The target was uS17, a protein of the small ribosomal subunit. The site was a patch of β-strands and neighbouring loops, where charged side chains lay among hydrophobic ones.

Target sequence: MSVRDIGIDVTKPAGTCSDAKCPFHGTLPVRGRVFKGEVISSLAAKSATVRWEFAQFVTKYERYARRNTKVVAYSPSCIGAKKGDIVRVAECRPLSKTKRFVVIEKVTAGEKK

The binder was a nanobody that reached this site through CDR2 and CDR3.

Starting sequence: QVQLVESGGGLVQTGGSLRLSCAASGRTDSIKYMGWFRQAPGKEREFVSSILLDYGGTFYANSVKGRFTISRDNAKNTVYLQMNSLKAEDTAVYYCAADDSDGYLYYKARAYDYWGQGTQVTVSS

Here is the predicted structure of the unmutated complex.
């Protein structure tokens, strides 16, 4: 079973799956921005809650404050993202009311070194 | 790719100061944030400080707040860590790290793709 080229330079999954929503083994197109985040929950099937942080300028104090964003991402089984993993997620078409991201890579130490 | 080279480490007495430098080369225009981590023998690598190159926001581990200051040059390719009021517990190899991803996990070592080779800081009592 061949792995689709999703147009983003990531380590392709080692595993396989038959899910139509998988960007590598199904047909889900990915586009837009790619974010790096941490999986904080993976209890729901094929879903992962991923968070990352950003700096937001707070006009009242004229300084930046730490903020964070949490998204619910589709989590393909072939990637196997688990709580505590560092992952890349890409924007995709709405898969549900709250699910507009898909996990496309599990970041492992030494991959770009 | 991005290469990082640290400098400025050395031996210093408690209460002293050192300034570390980290020079980035290669595809430096893609870097979104840079940070400092440290690792003492037998311990895990721990977050020290980071700077967001787009916004200039700075962040510090609680153990170094008020003593360490992170800054950058105007070209955004060199980052400094001014370390004041040094303590024996600051003894470690200090590593510079950089990442080019949207979404900041600046306190997580595993989130950084690019690393320097480290510079030793030793604080004697």
């Amino acid at each position: 079973m061949s792995v689709r080229d999703i147009g983003i330079d990531v380590t392709k999954p080692a595993g396989t799956c038959s899910d139509a929503k998988c960007p590598f083994h199904g047909t889900l197109p990915v586009r837009g921005r790619v974010f790096k985040g941490e999986v904080i929950s993976s209890l729901a099937a094929k879903s992962a809650t991923v968070r990352w942080e950003f700096a937001q300028f707070v006009t009242k104090y004229e300084r930046y404050a730490r903020r964070n964003t949490k998204v619910v991402a589709y989590s393909p089984s072939c990637i196997g993202a688990k709580k505590g993993d560092i992952v890349r997620v890409a924007e995709c078409r709405p898969l549900s009311k709250t699910k507009r991201f898909v996990v496309i890579e599990k970041v492992t130490a030494g991959e770009k070194k | 790719q991005v290469q990082l080279v640290e400098s400025g480490g050395g031996l210093v007495q408690t209460g002293g100061s050192l300034r570390l430098s980290c020079a980035a080369s290669g595809r430096t225009d893609s870097i979104k944030y840079m940070g400092w981590f440290r690792q003492a023998p037998g311990k895990e690598r721990e977050f020290v400080s980071s700077i967001l190159l787009d916004y200039g926001g700075t962040f510090y581990a609680n153990s170094v707040k008020g003593r360490f200051t992170i800054s950058r040059d105007n070209a955004k390719n060199t980052v400094y860590l001014q370390m004041n009021s040094l303590k024996a517990e600051d003894t470690a190899v200090y590593y510079c790290a950089a990442d080019d991803s949207d979404g900041y996990l600046y306190y997580k070592a595993r989130a950084y793709d690019y690393w320097g080779q480290g510079t030793q800081v030793t604080v004697s009592s």

Residues are numbered sequentially along each chain, not by an antibody scheme. All structures and outcomes were computed, and none was measured.

## Variant 1: G103M

We began in CDR3, where G103 lay lightly against target F35, K36, W52 and E53. After G103M, the predicted interface was less stable. The complex could not be placed with confidence, perhaps because this close approach left no room for methionine.

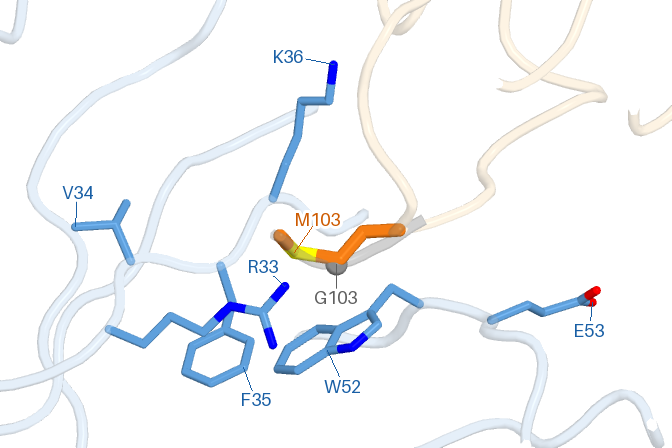
G103M near target F35, K36, W52 and E53, with the old side chain gray, the new one orange and target residues blue. The close-ups each come from a single predicted structure, whose polar contacts are dashed; the text goes by what most predictions agree on, which may be fewer bonds.

## Variant 2: L52F and R110S

L52 in CDR2 rested on target A55, and R110 in CDR3 on target I86. The L52F, R110S variant was predicted to lose a great deal of affinity. No reliable arrangement emerged, and this pair alone could not separate the bulkier ring from the shortened side chain.

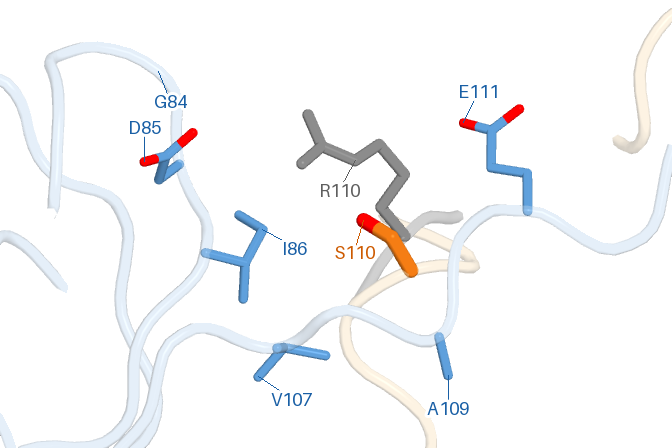
R110S near target G84, I86 and A109.

## Variant 3: L52D

Next, the leucine against target A55 became aspartate. Engineered into the starting design, L52D sharply loosened predicted binding. The binding geometry was uncertain, but a charge was probably a poor substitute where leucine's shape and hydrophobicity supported the loop.

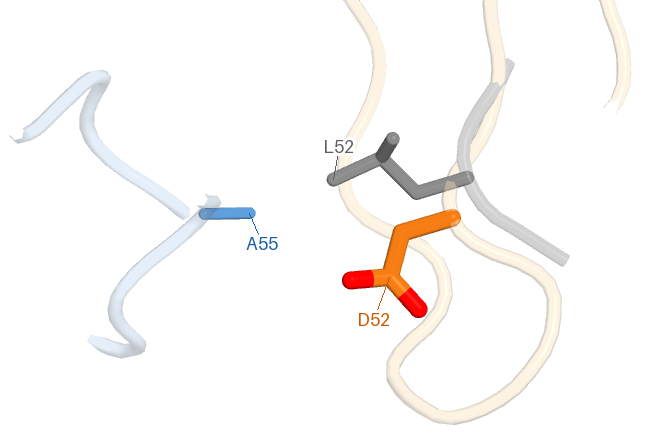
L52D beside target A55.

## Variant 4: G57I

G57 in CDR2 had no lasting contact with the target. The computed call for G57I was that binding went up, and it became the current lead. Isoleucine settled against target Y64, plausibly adding hydrophobic contact that outweighed losses elsewhere, including the hydrogen bond from binder Y107 to target E53.

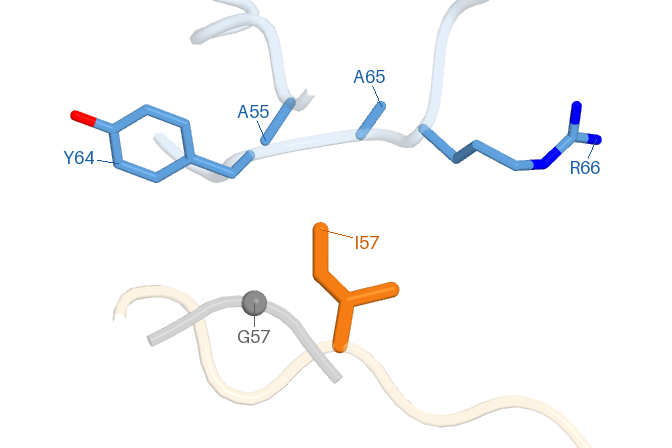
G57I near target A55, Y64 and R66.

## Variant 5: R110N

In the current lead, R110 hydrogen-bonded to the backbone of target G84 and lay against target I86 and A109. The R110N variant brought no predicted gain or loss and was set aside. Asparagine retained only the contact with target I86, suggesting that arginine's longer reach was dispensable.

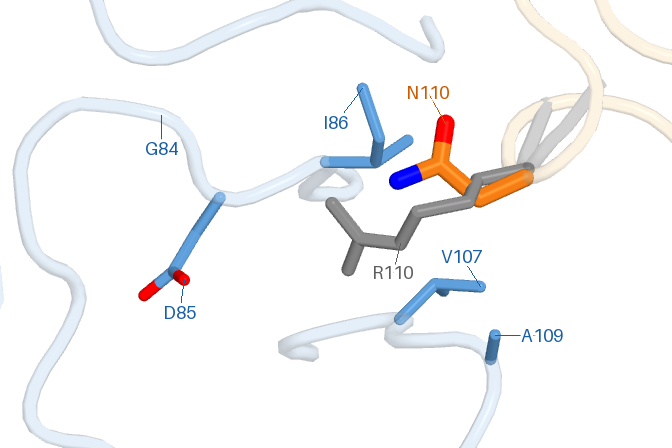
R110N near target G84, I86 and A109.

## Variant 6: D102E and Y114L

In CDR3, D102 formed a salt bridge with target R33, leaned on target F35 and paired backbones with target K36, while Y114 grazed target K113. After D102E and Y114L, the modelled interface was about as stable as before, so the current lead stayed. Leucine made no steady contact. Glutamate lost the salt bridge but kept the other interactions, which probably mattered more.

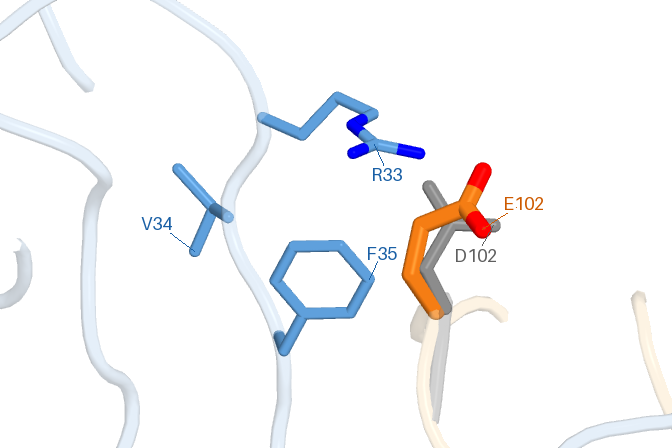
D102E near target R33, V34 and F35.

## Variant 7: L52Y

By now, binder L52 only brushed target A55. The L52Y variant was predicted to lose much of its affinity, and it gave no dependable pose. So faint a contact could not explain this. With phenylalanine, aspartate and tyrosine all appearing in poor variants, leucine may have been holding the binder's loops in shape.

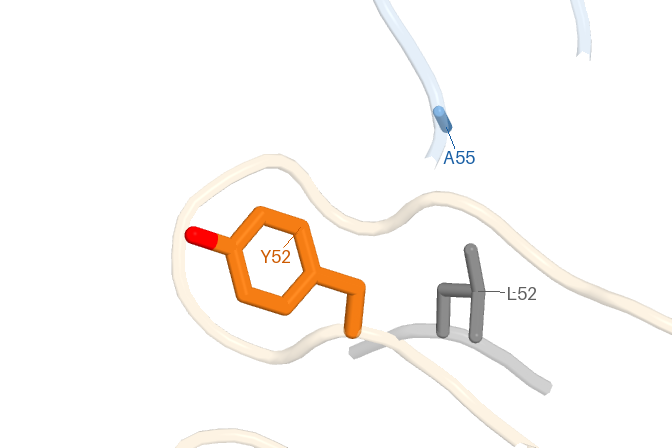
L52Y beside target A55.

## Variant 8: Y106K and Y114N

Y106 in CDR3 lay across target E53 and R66, and binder Y114 skimmed target K113. Introduced together, Y106K and Y114N greatly loosened predicted binding. The complex was left unresolved. Lysine may have been repelled by target R66, although its effect was not isolated.

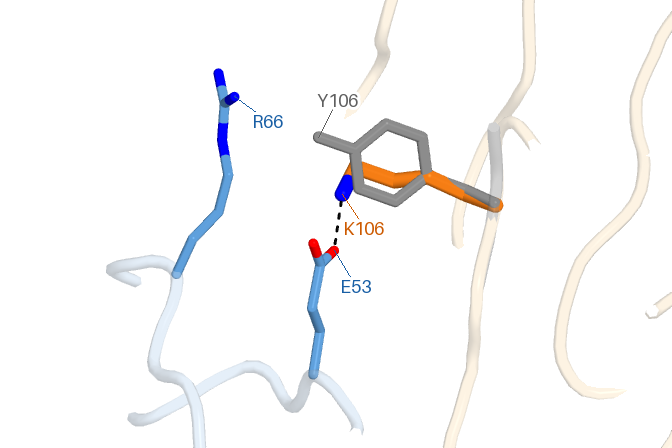
Y106K near target E53 and R66.

## Variant 9: Y106F

Y106F removed just the hydroxyl from that tyrosine against target E53 and R66. Predicted binding was flat, and the current lead stood. The ring stayed on target R66 but left target E53, so the hydroxyl apparently contributed little.

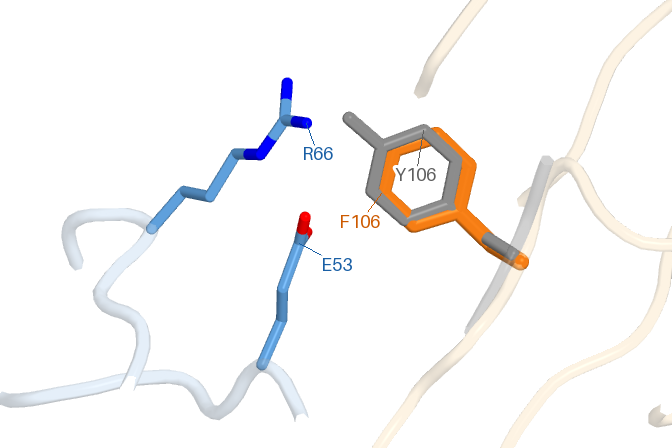
Y106F near target E53 and R66.

## Variant 10: D99S and L105I

In CDR3, D99 made a salt bridge with target K36, and L105 nestled against target G37, E38 and I86. The D99S, L105I variant was dropped, since it was predicted to bind worse. Isoleucine kept leucine's contacts and also met target K36, which serine scarcely reached. The missing salt bridge was a likely cause, but other contacts shifted too, and neither mutation was tested alone.

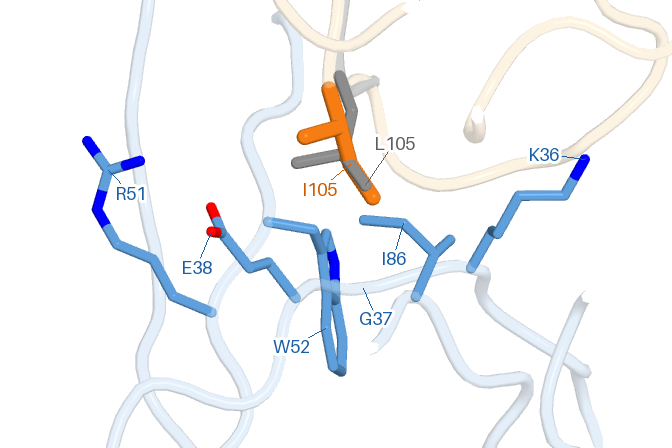
L105I near target K36, G37, E38 and I86.

## Variant 11: Y104H and A111N

Both positions lay in CDR3. Y104 paired backbones with target E53 and covered target E53 and F54, while the backbone of A111 hydrogen-bonded to target K36. After Y104H and A111N, the predicted interface was far less stable, with no trustworthy pose. Either the smaller, more polar ring or the larger side chain at 111 could have unsettled these backbone bonds.

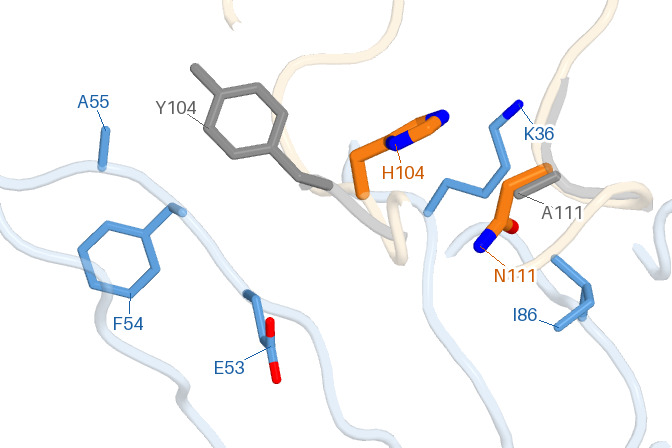
Y104H and A111N near target K36, E53, F54 and I86.

## Variant 12: Y114Q

Binder Y114 had only a glancing contact with target K113. The Y114Q variant kept its predicted affinity and was not adopted. Glutamine found no steady partner, though binder R110 picked up contacts with target T108 and A109. Position 114 seemed peripheral, which pointed back to Y106K as the likelier problem in variant 8.

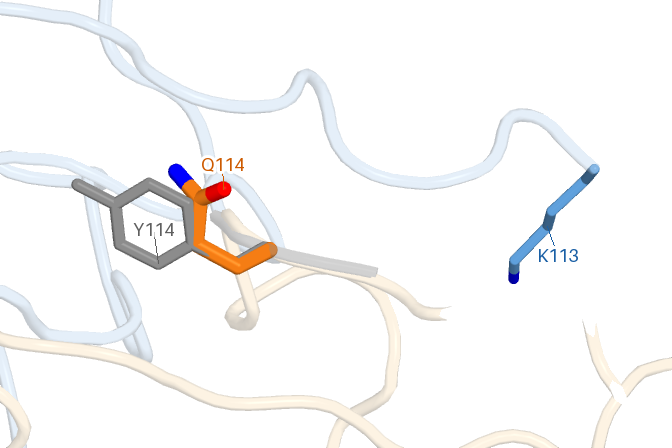
Y114Q beside target K113.

## Variant 13: F59Y

F59 in CDR2 rested against target R66. Engineered into the current lead, F59Y preserved predicted binding and was not carried forward. Tyrosine met the same arginine, and its hydroxyl apparently found nothing useful to do.

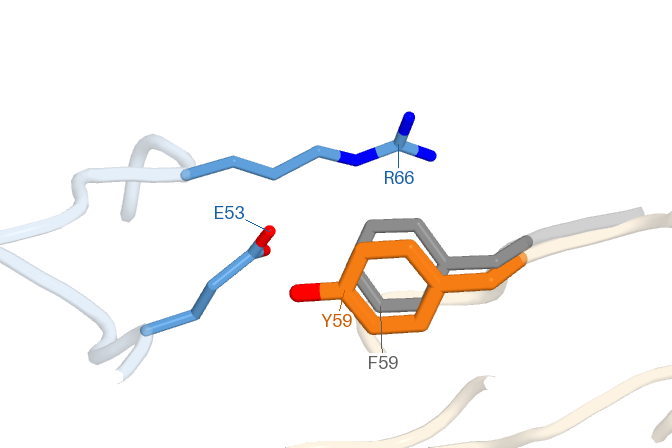
F59Y near target E53 and R66.

## Variant 14: F59R and D102R

Here arginine replaced both binder F59, against target R66, and binder D102, which engaged target R33, F35 and K36. For F59R with D102R, predicted binding was up, and the pair entered the current lead.

Binder R59 formed a salt bridge with target E53, despite lying against the like-charged target R66. Binder R102 gave up the salt bridge but lay along target R33 and F35, keeping the backbone bond to target K36. The new charge pair may have helped, but neither mutation could be credited alone.

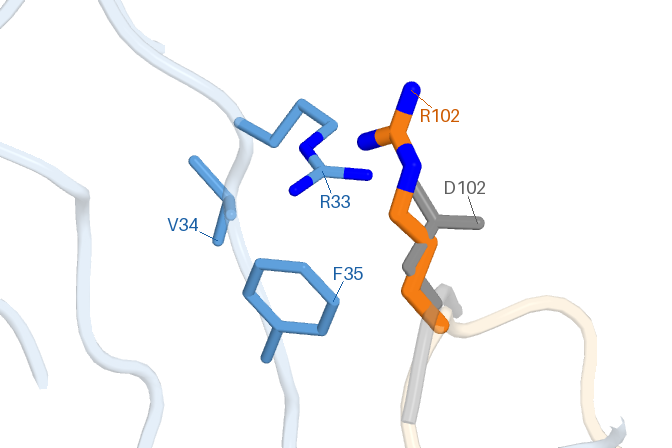
D102R near target R33, V34 and F35.

## Variant 15: Y106E

Binder Y106 now touched target E53 but no longer target R66. The Y106E variant was a keeper, predicted to bind better, and became the current lead. Glutamate formed a salt bridge with target R66, and the backbone of binder T58 gained a hydrogen bond to that residue. These gains plausibly outweighed repulsion from target E53, and the preference for an acid fitted the earlier lysine result.

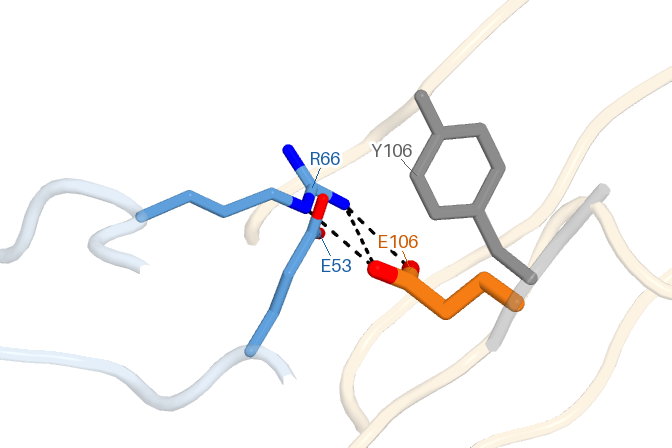
Y106E near target E53 and R66.

## Variant 16: R59L

Binder R59 bridged to target E53 and lay along target R66. After R59L, the modelled interface was about as stable as before, and arginine stayed. Leucine hardly reached target R66, and both the salt bridge and binder T58's hydrogen bond disappeared. Relief of like-charge repulsion may have compensated; the bridge did not appear essential.

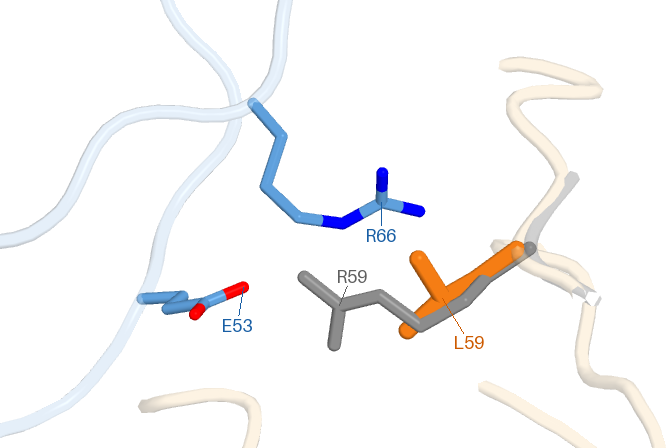
R59L near target E53 and R66.

## Variant 17: R59P

Proline then replaced the same arginine beside target E53 and R66. The R59P variant lost predicted affinity. It shed the same contacts as leucine, and binder L105 also left target E38. Since leucine was tolerated, proline's constrained backbone was the likelier cause.

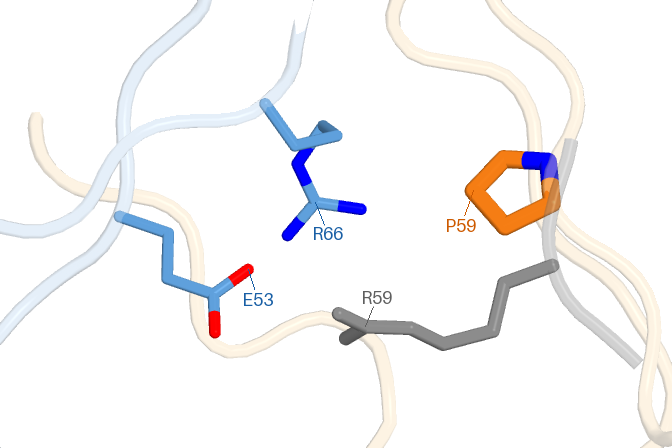
R59P near target E53 and R66.

## Variant 18: D113N

D113 in CDR3 formed salt bridges with target K36 and R88. Placed in the current lead, D113N preserved predicted binding and was not kept. Asparagine lost the bridges and only grazed target K36. The contacts did not explain this tolerance, though binder D99 still offered that lysine a charge partner.

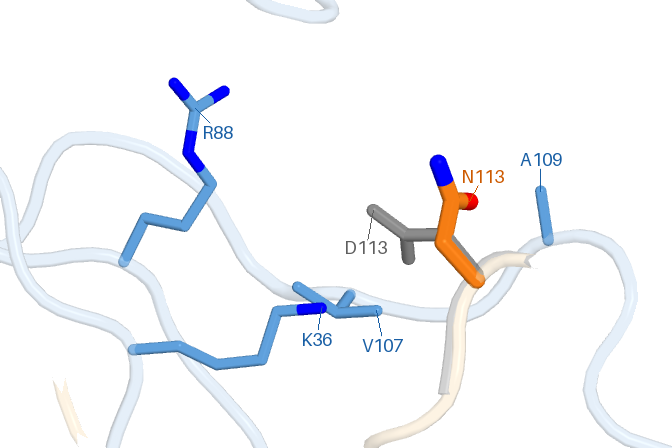
D113N near target K36 and R88.

## Variant 19: D99Y

Binder D99 held its own salt bridge to target K36. The computed call for D99Y was that binding fell steeply. Tyrosine lay against the lysine but could not balance its charge. Together with the serine variant, this suggested that the acid itself mattered.

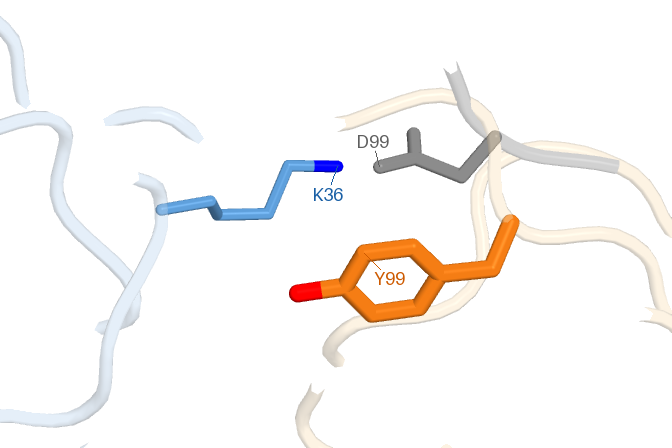
D99Y beside target K36.

## What the target wanted

The best design was variant 15, carrying G57I, F59R, D102R and Y106E. Its interface was confidently modelled, and it was predicted to bind far better than the start.

Final sequence: QVQLVESGGGLVQTGGSLRLSCAASGRTDSIKYMGWFRQAPGKEREFVSSILLDYGITRYANSVKGRFTISRDNAKNTVYLQMNSLKAEDTAVYYCAADDSRGYLEYKARAYDYWGQGTQVTVSS

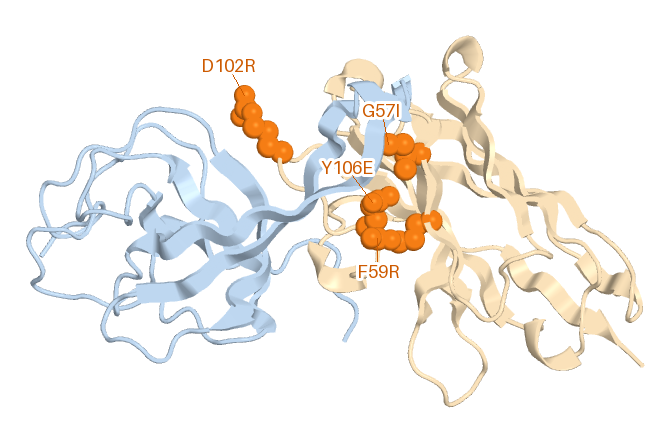
The final complex, with the target pale blue, the binder pale orange and the side chains that differ from the start as orange spheres.

The predictions favored a CDR3 laid against the target's strands, with backbone bonds from binder positions 102 and 111 to target K36 and from 104 to target E53. They favored keeping binder G103, Y104 and A111, with a hydrophobic side chain at 105 against target I86.

They also favored acids at binder 99 and 106, facing target K36 and R66, and a hydrophobic residue at 57 against target Y64. Arginines at 59 and 102 helped as a pair, although those positions, like 110, 113 and 114, tolerated alternatives.

The changes to avoid, by these predictions, were replacing binder L52 with an aromatic or acidic residue, adding bulk at 103, putting proline at 59, removing the acid at 99 and, probably, placing a positive charge at 106.